# Fitting an antibody to the charged strands of a glyoxalase-like protein

A protein surface that mixes charged and hydrophobic side chains poses two problems at once. A binder must cover the nonpolar patches while offering partners to the polar groups it shields from water. The site considered here, on a glyoxalase-like domain-containing protein from Mycobacteriaceae, set arginines and glutamates among valines and aromatic rings, on strands and neighboring loops.

Target sequence: MPSPIRAVVVETTDPGPLTRFWSQLTGLPVTREHPDYASLRQPAGFFVEFVRVGEPKTVPNRVHLALRDPPRSTDPEGNEIVAG

Starting antibody Fv: VH: EVQLQESGPSLVKPSQTLSLTCSVTGDSITNFFMSWIRKFPGNKLEYMGYIYYFDIISYHPSLKSRISITRDTSKNQYYLQLNSVTTEDTATYYCASFYDGVWGAGTTVTVSS VL: DIVLTQSPATLSVTPGDSVSLSCRASQSVNDSVHWYQQKSHESPRLLIKYGSDLDSGIPSRFSGSGSGTDFTLSINSVETEDFGMYFCQQDMVYPETFGGGTKLEIK

All structures and binding outcomes below came from computation, not measurement. Numbering is sequential along each chain. Binder residues are marked VH or VL, and unmarked residues belong to the target. Each variant was built on the best design so far and compared with it, and its mutations were kept only if predicted binding improved.

## 1. VH Y50S/S58V

With VH Y50S/S58V, predicted binding was essentially unchanged. In CDR-H2, VH Tyr50 had only grazed Arg32, His34 and Tyr37, and serine made no lasting contact. VH Val58 packed against His34, which the original serine had merely brushed. Neither starting side chain appeared essential.

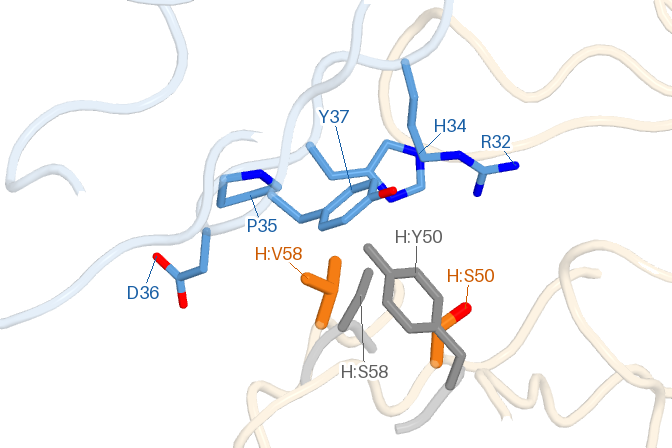
VH Y50S/S58V near Arg32, His34 and Tyr37, with old side chains in gray, new ones in orange and target residues in blue. Dashes in these pictures mark polar contacts in a single prediction; only those that persist from model to model count as bonds in the text.

## 2. VH F33W and VL Y50A

The combination of VH F33W and VL Y50A was predicted to bind worse. In CDR-H1, VH Trp33 kept the phenylalanine's contact with Tyr37 but lost that with Arg32. In CDR-L2, VL Tyr50 had lain against Thr31, Arg41 and Phe47, whereas alanine reached only Arg41. Both positions lost packing, so either could have been responsible.

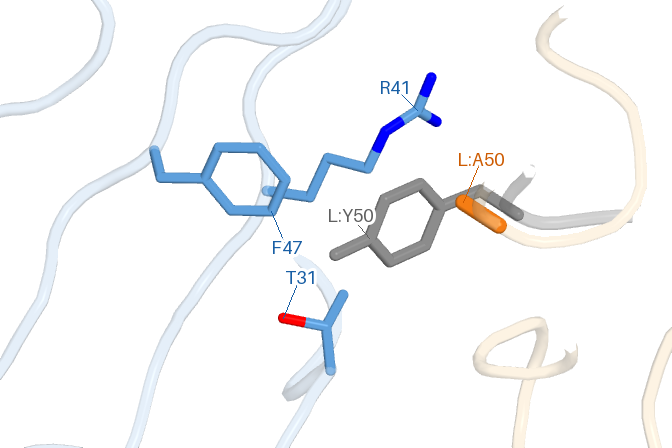
VL Y50A beside Thr31, Arg41 and Phe47.

## 3. VL S32K

VL S32K sharply reduced predicted binding. VL Ser32, in CDR-L1, had hydrogen-bonded to the backbone of Thr31, and with lysine the complex could not be modelled reliably. A serine bonded to the main chain lies close to the target, probably leaving little room for a longer side chain.

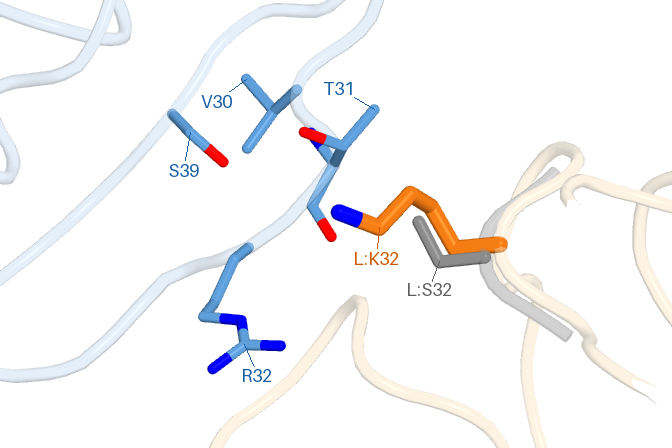
VL S32K, laid onto the earlier design's pose, near Val30, Thr31 and Arg32.

## 4. VH S58D/F98T

VH S58D/F98T left predicted binding about the same. VH Asp58 formed a salt bridge with Arg32 and packed on His34, while threonine in CDR-H3 gave up the faint contact of VH Phe98 with Arg32. Elsewhere, VH Tyr52 and VH Tyr99 lost hydrogen bonds and VH Tyr53 gained one. A new salt bridge need not bring a net gain, since both charges must shed water to form it.

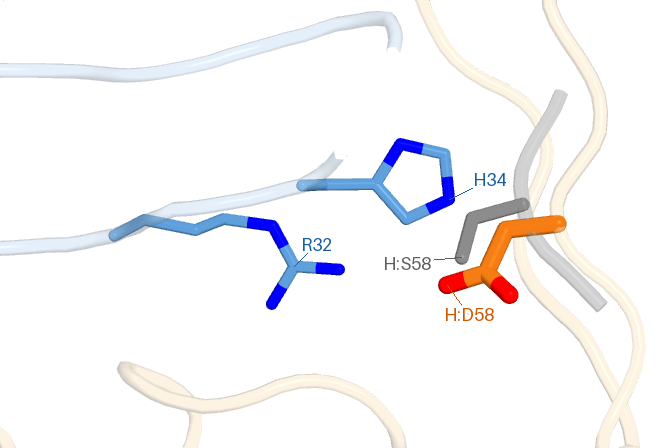
VH S58D beside Arg32 and His34.

## 5. VL D53E

Predicted binding held level with VL D53E. Aspartate and glutamate at this CDR-L2 position both formed a salt bridge with Arg41. The flexible arginine could presumably accommodate the extra methylene group.

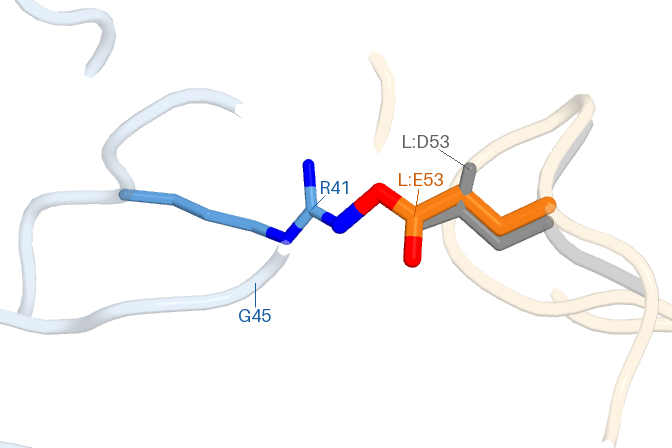
VL D53E near Arg41 and Gly45.

## 6. VH S58I

VH S58I made no appreciable difference to predicted binding. Isoleucine turned the serine's glancing contact with His34 into packing, as valine and aspartate had. Such different side chains had now been tolerated that the position seemed peripheral.

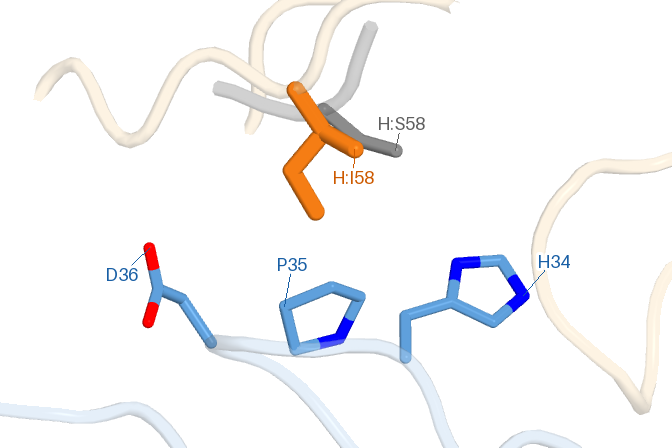
VH S58I beside His34, Pro35 and Asp36.

## 7. VL M92H

The VL M92H variant was predicted to bind far worse. VL Met92, in CDR-L3, had packed against Val30 and Thr31 while its backbone hydrogen-bonded to that of Glu33. Histidine yielded no dependable model of the complex. A flexible, nonpolar chain probably fitted this surface better than a rigid, polar ring.

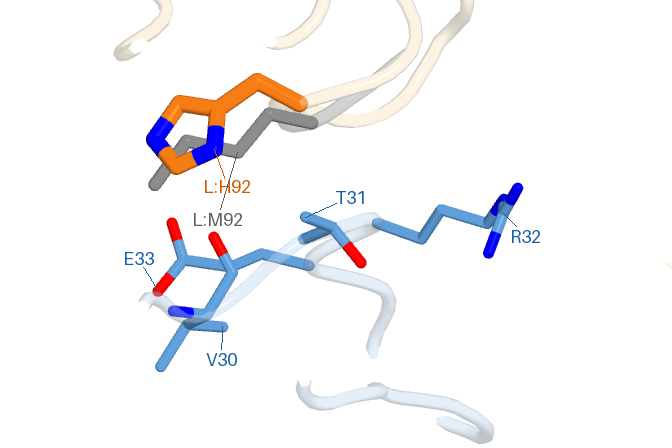
VL M92H beside Val30, Thr31, Arg32 and Glu33.

## 8. VL Y50N

With VL Y50N, predicted binding fell steeply. The antibody could no longer be placed on the target with confidence. Asparagine can hydrogen-bond, but it lacks the broad face with which VL Tyr50 had covered Thr31, Arg41 and Phe47. Together with the earlier alanine variant, this suggested that the ring's packing mattered.

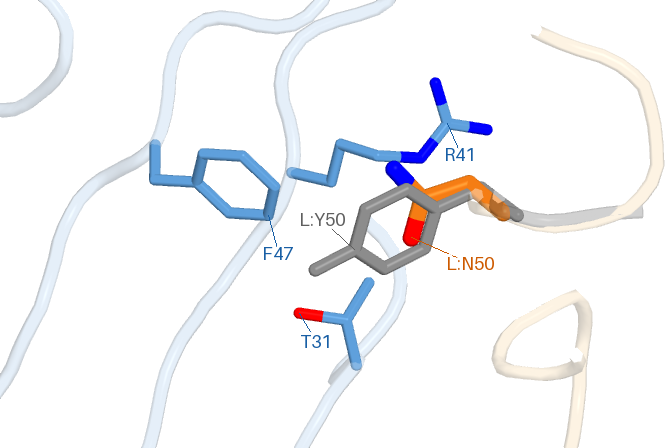
VL Y50N beside Thr31, Arg41 and Phe47.

## 9. VH I56K

VH I56K improved predicted binding. In CDR-H2, isoleucine had packed against Asp36 and Val51. Lysine kept the Val51 contact and added a hydrogen bond to the backbone of Arg52, a dual role suited to a hydrocarbon stem ending in an amino group.

Nearby, VH Tyr53 gained a hydrogen bond to Arg6 and packing on Tyr37 and Glu49, although VH Tyr52 lost its bond to Glu49. The benefit may therefore have come partly from the loop settling differently. This variant became the best design so far.

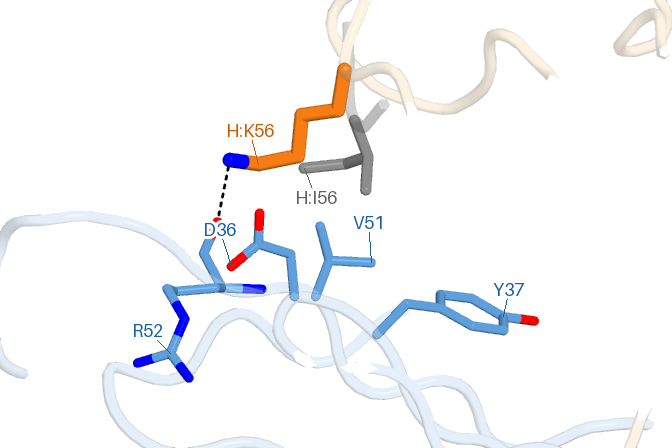
VH I56K among Asp36, Tyr37, Val51 and Arg52.

## 10. VH F54W

Adding VH F54W gave a variant that was predicted to bind better. Tryptophan preserved the phenylalanine's packing on Glu11 and Val51 and extended it to Val53. The larger ring probably covered more of this valine-rich patch, although VH Tyr53 lost contact with Tyr37. VH Trp54 was carried forward with VH Lys56.

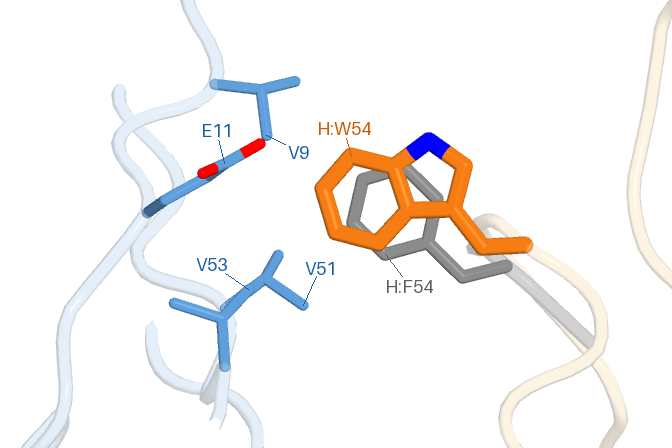
VH F54W beside Val9, Glu11, Val51 and Val53.

## 11. VH Y50F and VL D53E

Together, VH Y50F and VL D53E left predicted binding about where it was. In the best design so far, VH Tyr50 both packed on His34 and hydrogen-bonded to it. Phenylalanine lost the bond but packed on His34 and Arg32, and VH Ser58 picked up a bond to His34, perhaps compensating. VL Glu53 again preserved the salt bridge with Arg41.

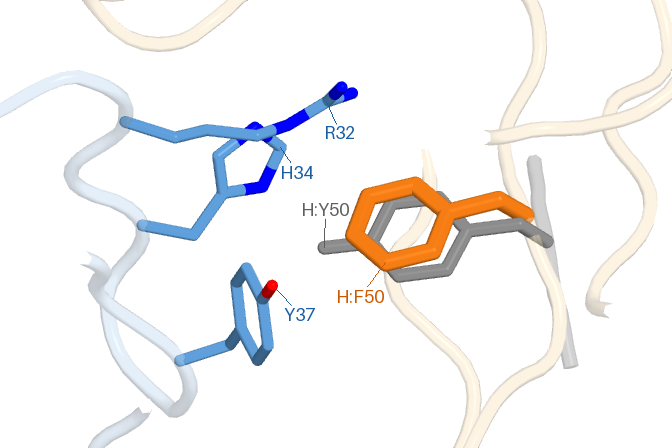
VH Y50F beside Arg32, His34 and Tyr37.

## 12. VL Y50A/M92N

A large reduction in predicted binding followed VL Y50A/M92N. Alanine retained only a faint contact with Arg41 from the tyrosine's three-residue footprint. VL Asn92 kept the main-chain bond to Glu33 and added a bond to the backbone of Val30, but lost the methionine's packing on Val30, Thr31 and Arg32. VH Tyr53 and VH Tyr99 also released Arg6. The two mutations could not be separated, but one new hydrogen bond apparently did not replace so much packing.

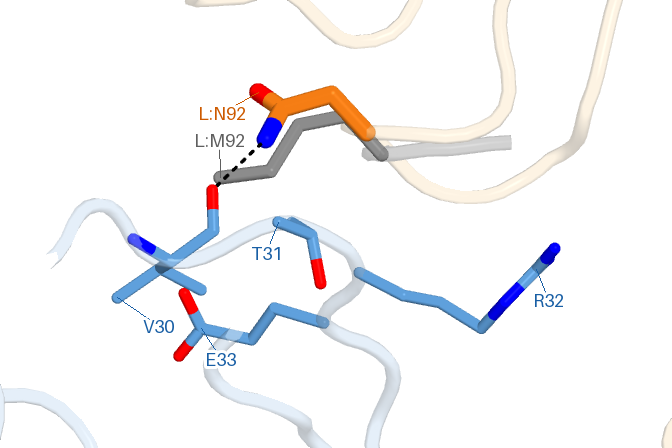
VL M92N beside Val30, Thr31, Arg32 and Glu33.

## 13. VL S32Y

VL S32Y was predicted to bind much worse. Tyrosine packed against Thr31 and Arg41 but gave up the serine's bond to the Thr31 backbone. Across the interface, VH Tyr53 and VH Tyr99 lost their bonds to Arg6. As with lysine, extra bulk here may have disturbed the seating of the whole antibody.

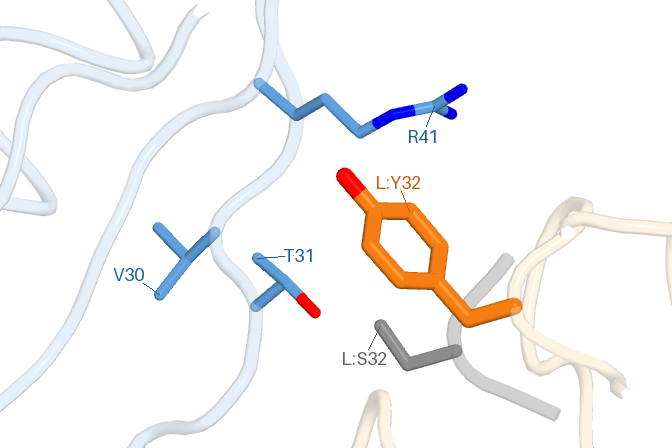
VL S32Y near Val30, Thr31 and Arg41.

## 14. VH Y50H and VL S32D

Predicted binding was greatly reduced by VH Y50H with VL S32D. VH His50 still packed on His34, but exchanged its bond to that residue for packing and hydrogen bonding with Tyr37. VL Asp32 bonded to Thr31, though no longer to its backbone, and neighboring VL Asn30 lost its bond to the Val30 backbone. The earlier tolerance at VH position 50 and sensitivity at VL position 32 made the aspartate the likelier cause, but it was not tested alone.

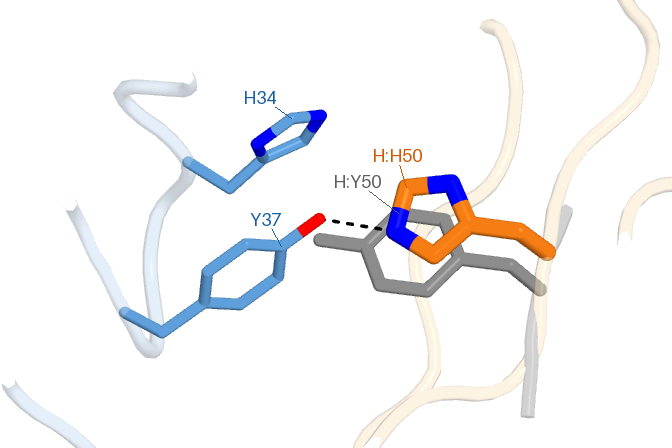
VH Y50H beside His34 and Tyr37.

## 15. VH Y53F

VH Y53F reduced predicted binding. In CDR-H2, VH Tyr53 had hydrogen-bonded to Arg6 and Glu49 while packing on Val9, Glu49 and Val51. Phenylalanine kept only the valine contacts. Because these side chains differ by a single hydroxyl, the result pointed to that group, which can accept a hydrogen bond from arginine while donating one to glutamate.

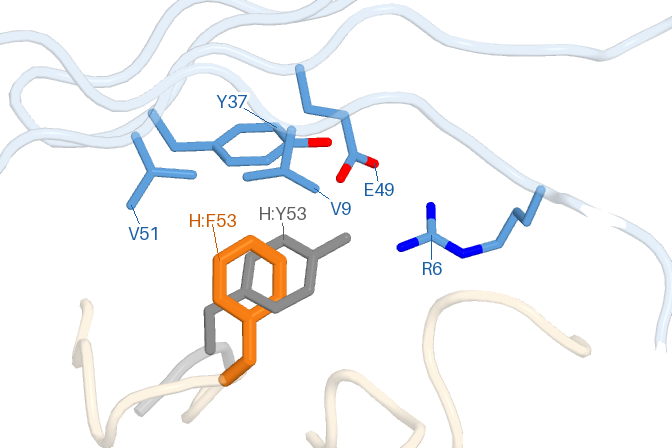
VH Y53F among Arg6, Val9, Tyr37, Glu49 and Val51.

## 16. VH Y53W

The VH Y53W variant was predicted to bind worse. Tryptophan packed on Val9 and Val51 but bonded to neither Arg6 nor Glu49, and new packing by VH Phe33 and VH Trp54 did not make up the difference. The indole NH can only donate a hydrogen bond and sits in a different place, so it was probably a poor substitute for the hydroxyl.

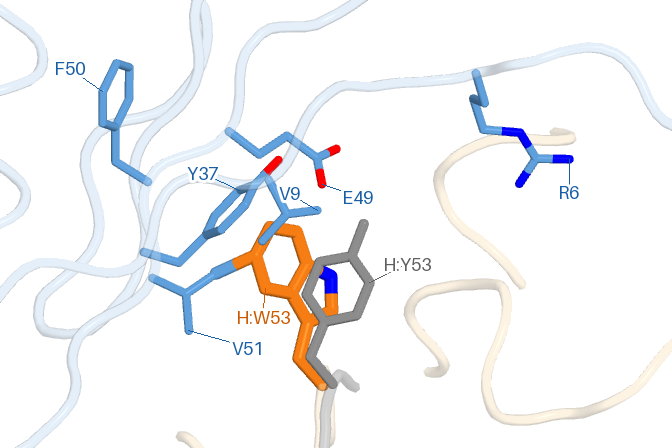
VH Y53W among Arg6, Val9, Tyr37, Glu49 and Val51.

## 17. VL V93Y/Y94T

With VL V93Y/Y94T, predicted binding was improved. In CDR-L3, VL Val93 had scarcely reached His34, whereas tyrosine packed against Glu33. The smaller VL Thr94 maintained the old tyrosine's contacts with His34 and Pro35, and VL Tyr50 gained a hydrogen bond to Arg32. Moving the ring one position along may have let the loop cover more of the target, although neither mutation could be credited alone. Both were kept.

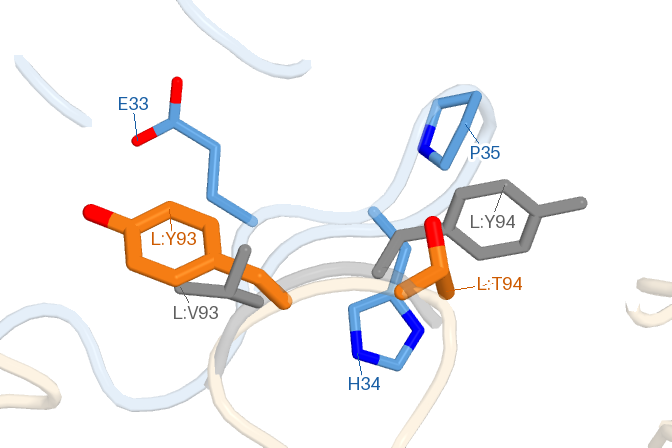
VL V93Y/Y94T beside Glu33, His34 and Pro35.

## The final design

The best design overall carried VH F54W/I56K and VL V93Y/Y94T. It was predicted to bind far better than the starting antibody, and its interface was modelled with confidence.

Final sequence: VH: EVQLQESGPSLVKPSQTLSLTCSVTGDSITNFFMSWIRKFPGNKLEYMGYIYYWDKISYHPSLKSRISITRDTSKNQYYLQLNSVTTEDTATYYCASFYDGVWGAGTTVTVSS VL: DIVLTQSPATLSVTPGDSVSLSCRASQSVNDSVHWYQQKSHESPRLLIKYGSDLDSGIPSRFSGSGSGTDFTLSINSVETEDFGMYFCQQDMYTPETFGGGTKLEIK

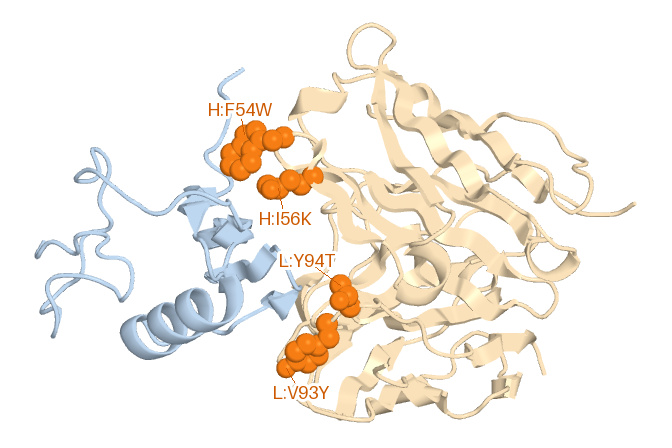
The final complex, with the target in pale blue, the binder in pale orange and side chains that differ from the start as orange spheres.

## What this target asks of a binder

Around Val30, Thr31, Arg41 and Phe47, the predictions favored three original residues: a small serine at VL 32 to bond to the target backbone, a broad tyrosine ring at VL 50, and a flexible, nonpolar methionine at VL 92. They argued against larger or charged residues at VL 32, smaller ones at VL 50, and polar replacements at VL 92. Either aspartate or glutamate at VL 53 could pair with Arg41.

On the strands bearing Val9, Glu49 and Val51, the predictions favored side chains that combined packing with well-placed polar groups. VH 53 called for tyrosine, whose hydroxyl joined that of VH Tyr99 in engaging Arg6 and Glu49, and rings without that hydroxyl fared worse. Tryptophan suited VH 54, over Glu11 and Val51, and lysine suited VH 56, where it crossed Val51 to reach the Arg52 backbone.

Along Glu33, His34 and Pro35, the favored pairing was tyrosine at VL 93 with threonine at VL 94. VH 50 and VH 58 accepted several side chains without predicted gain, even when these added packing or a salt bridge. Overall, the predictions favored extending contact from CDR-H2 and CDR-L3 while preserving the close fit of VL around Thr31.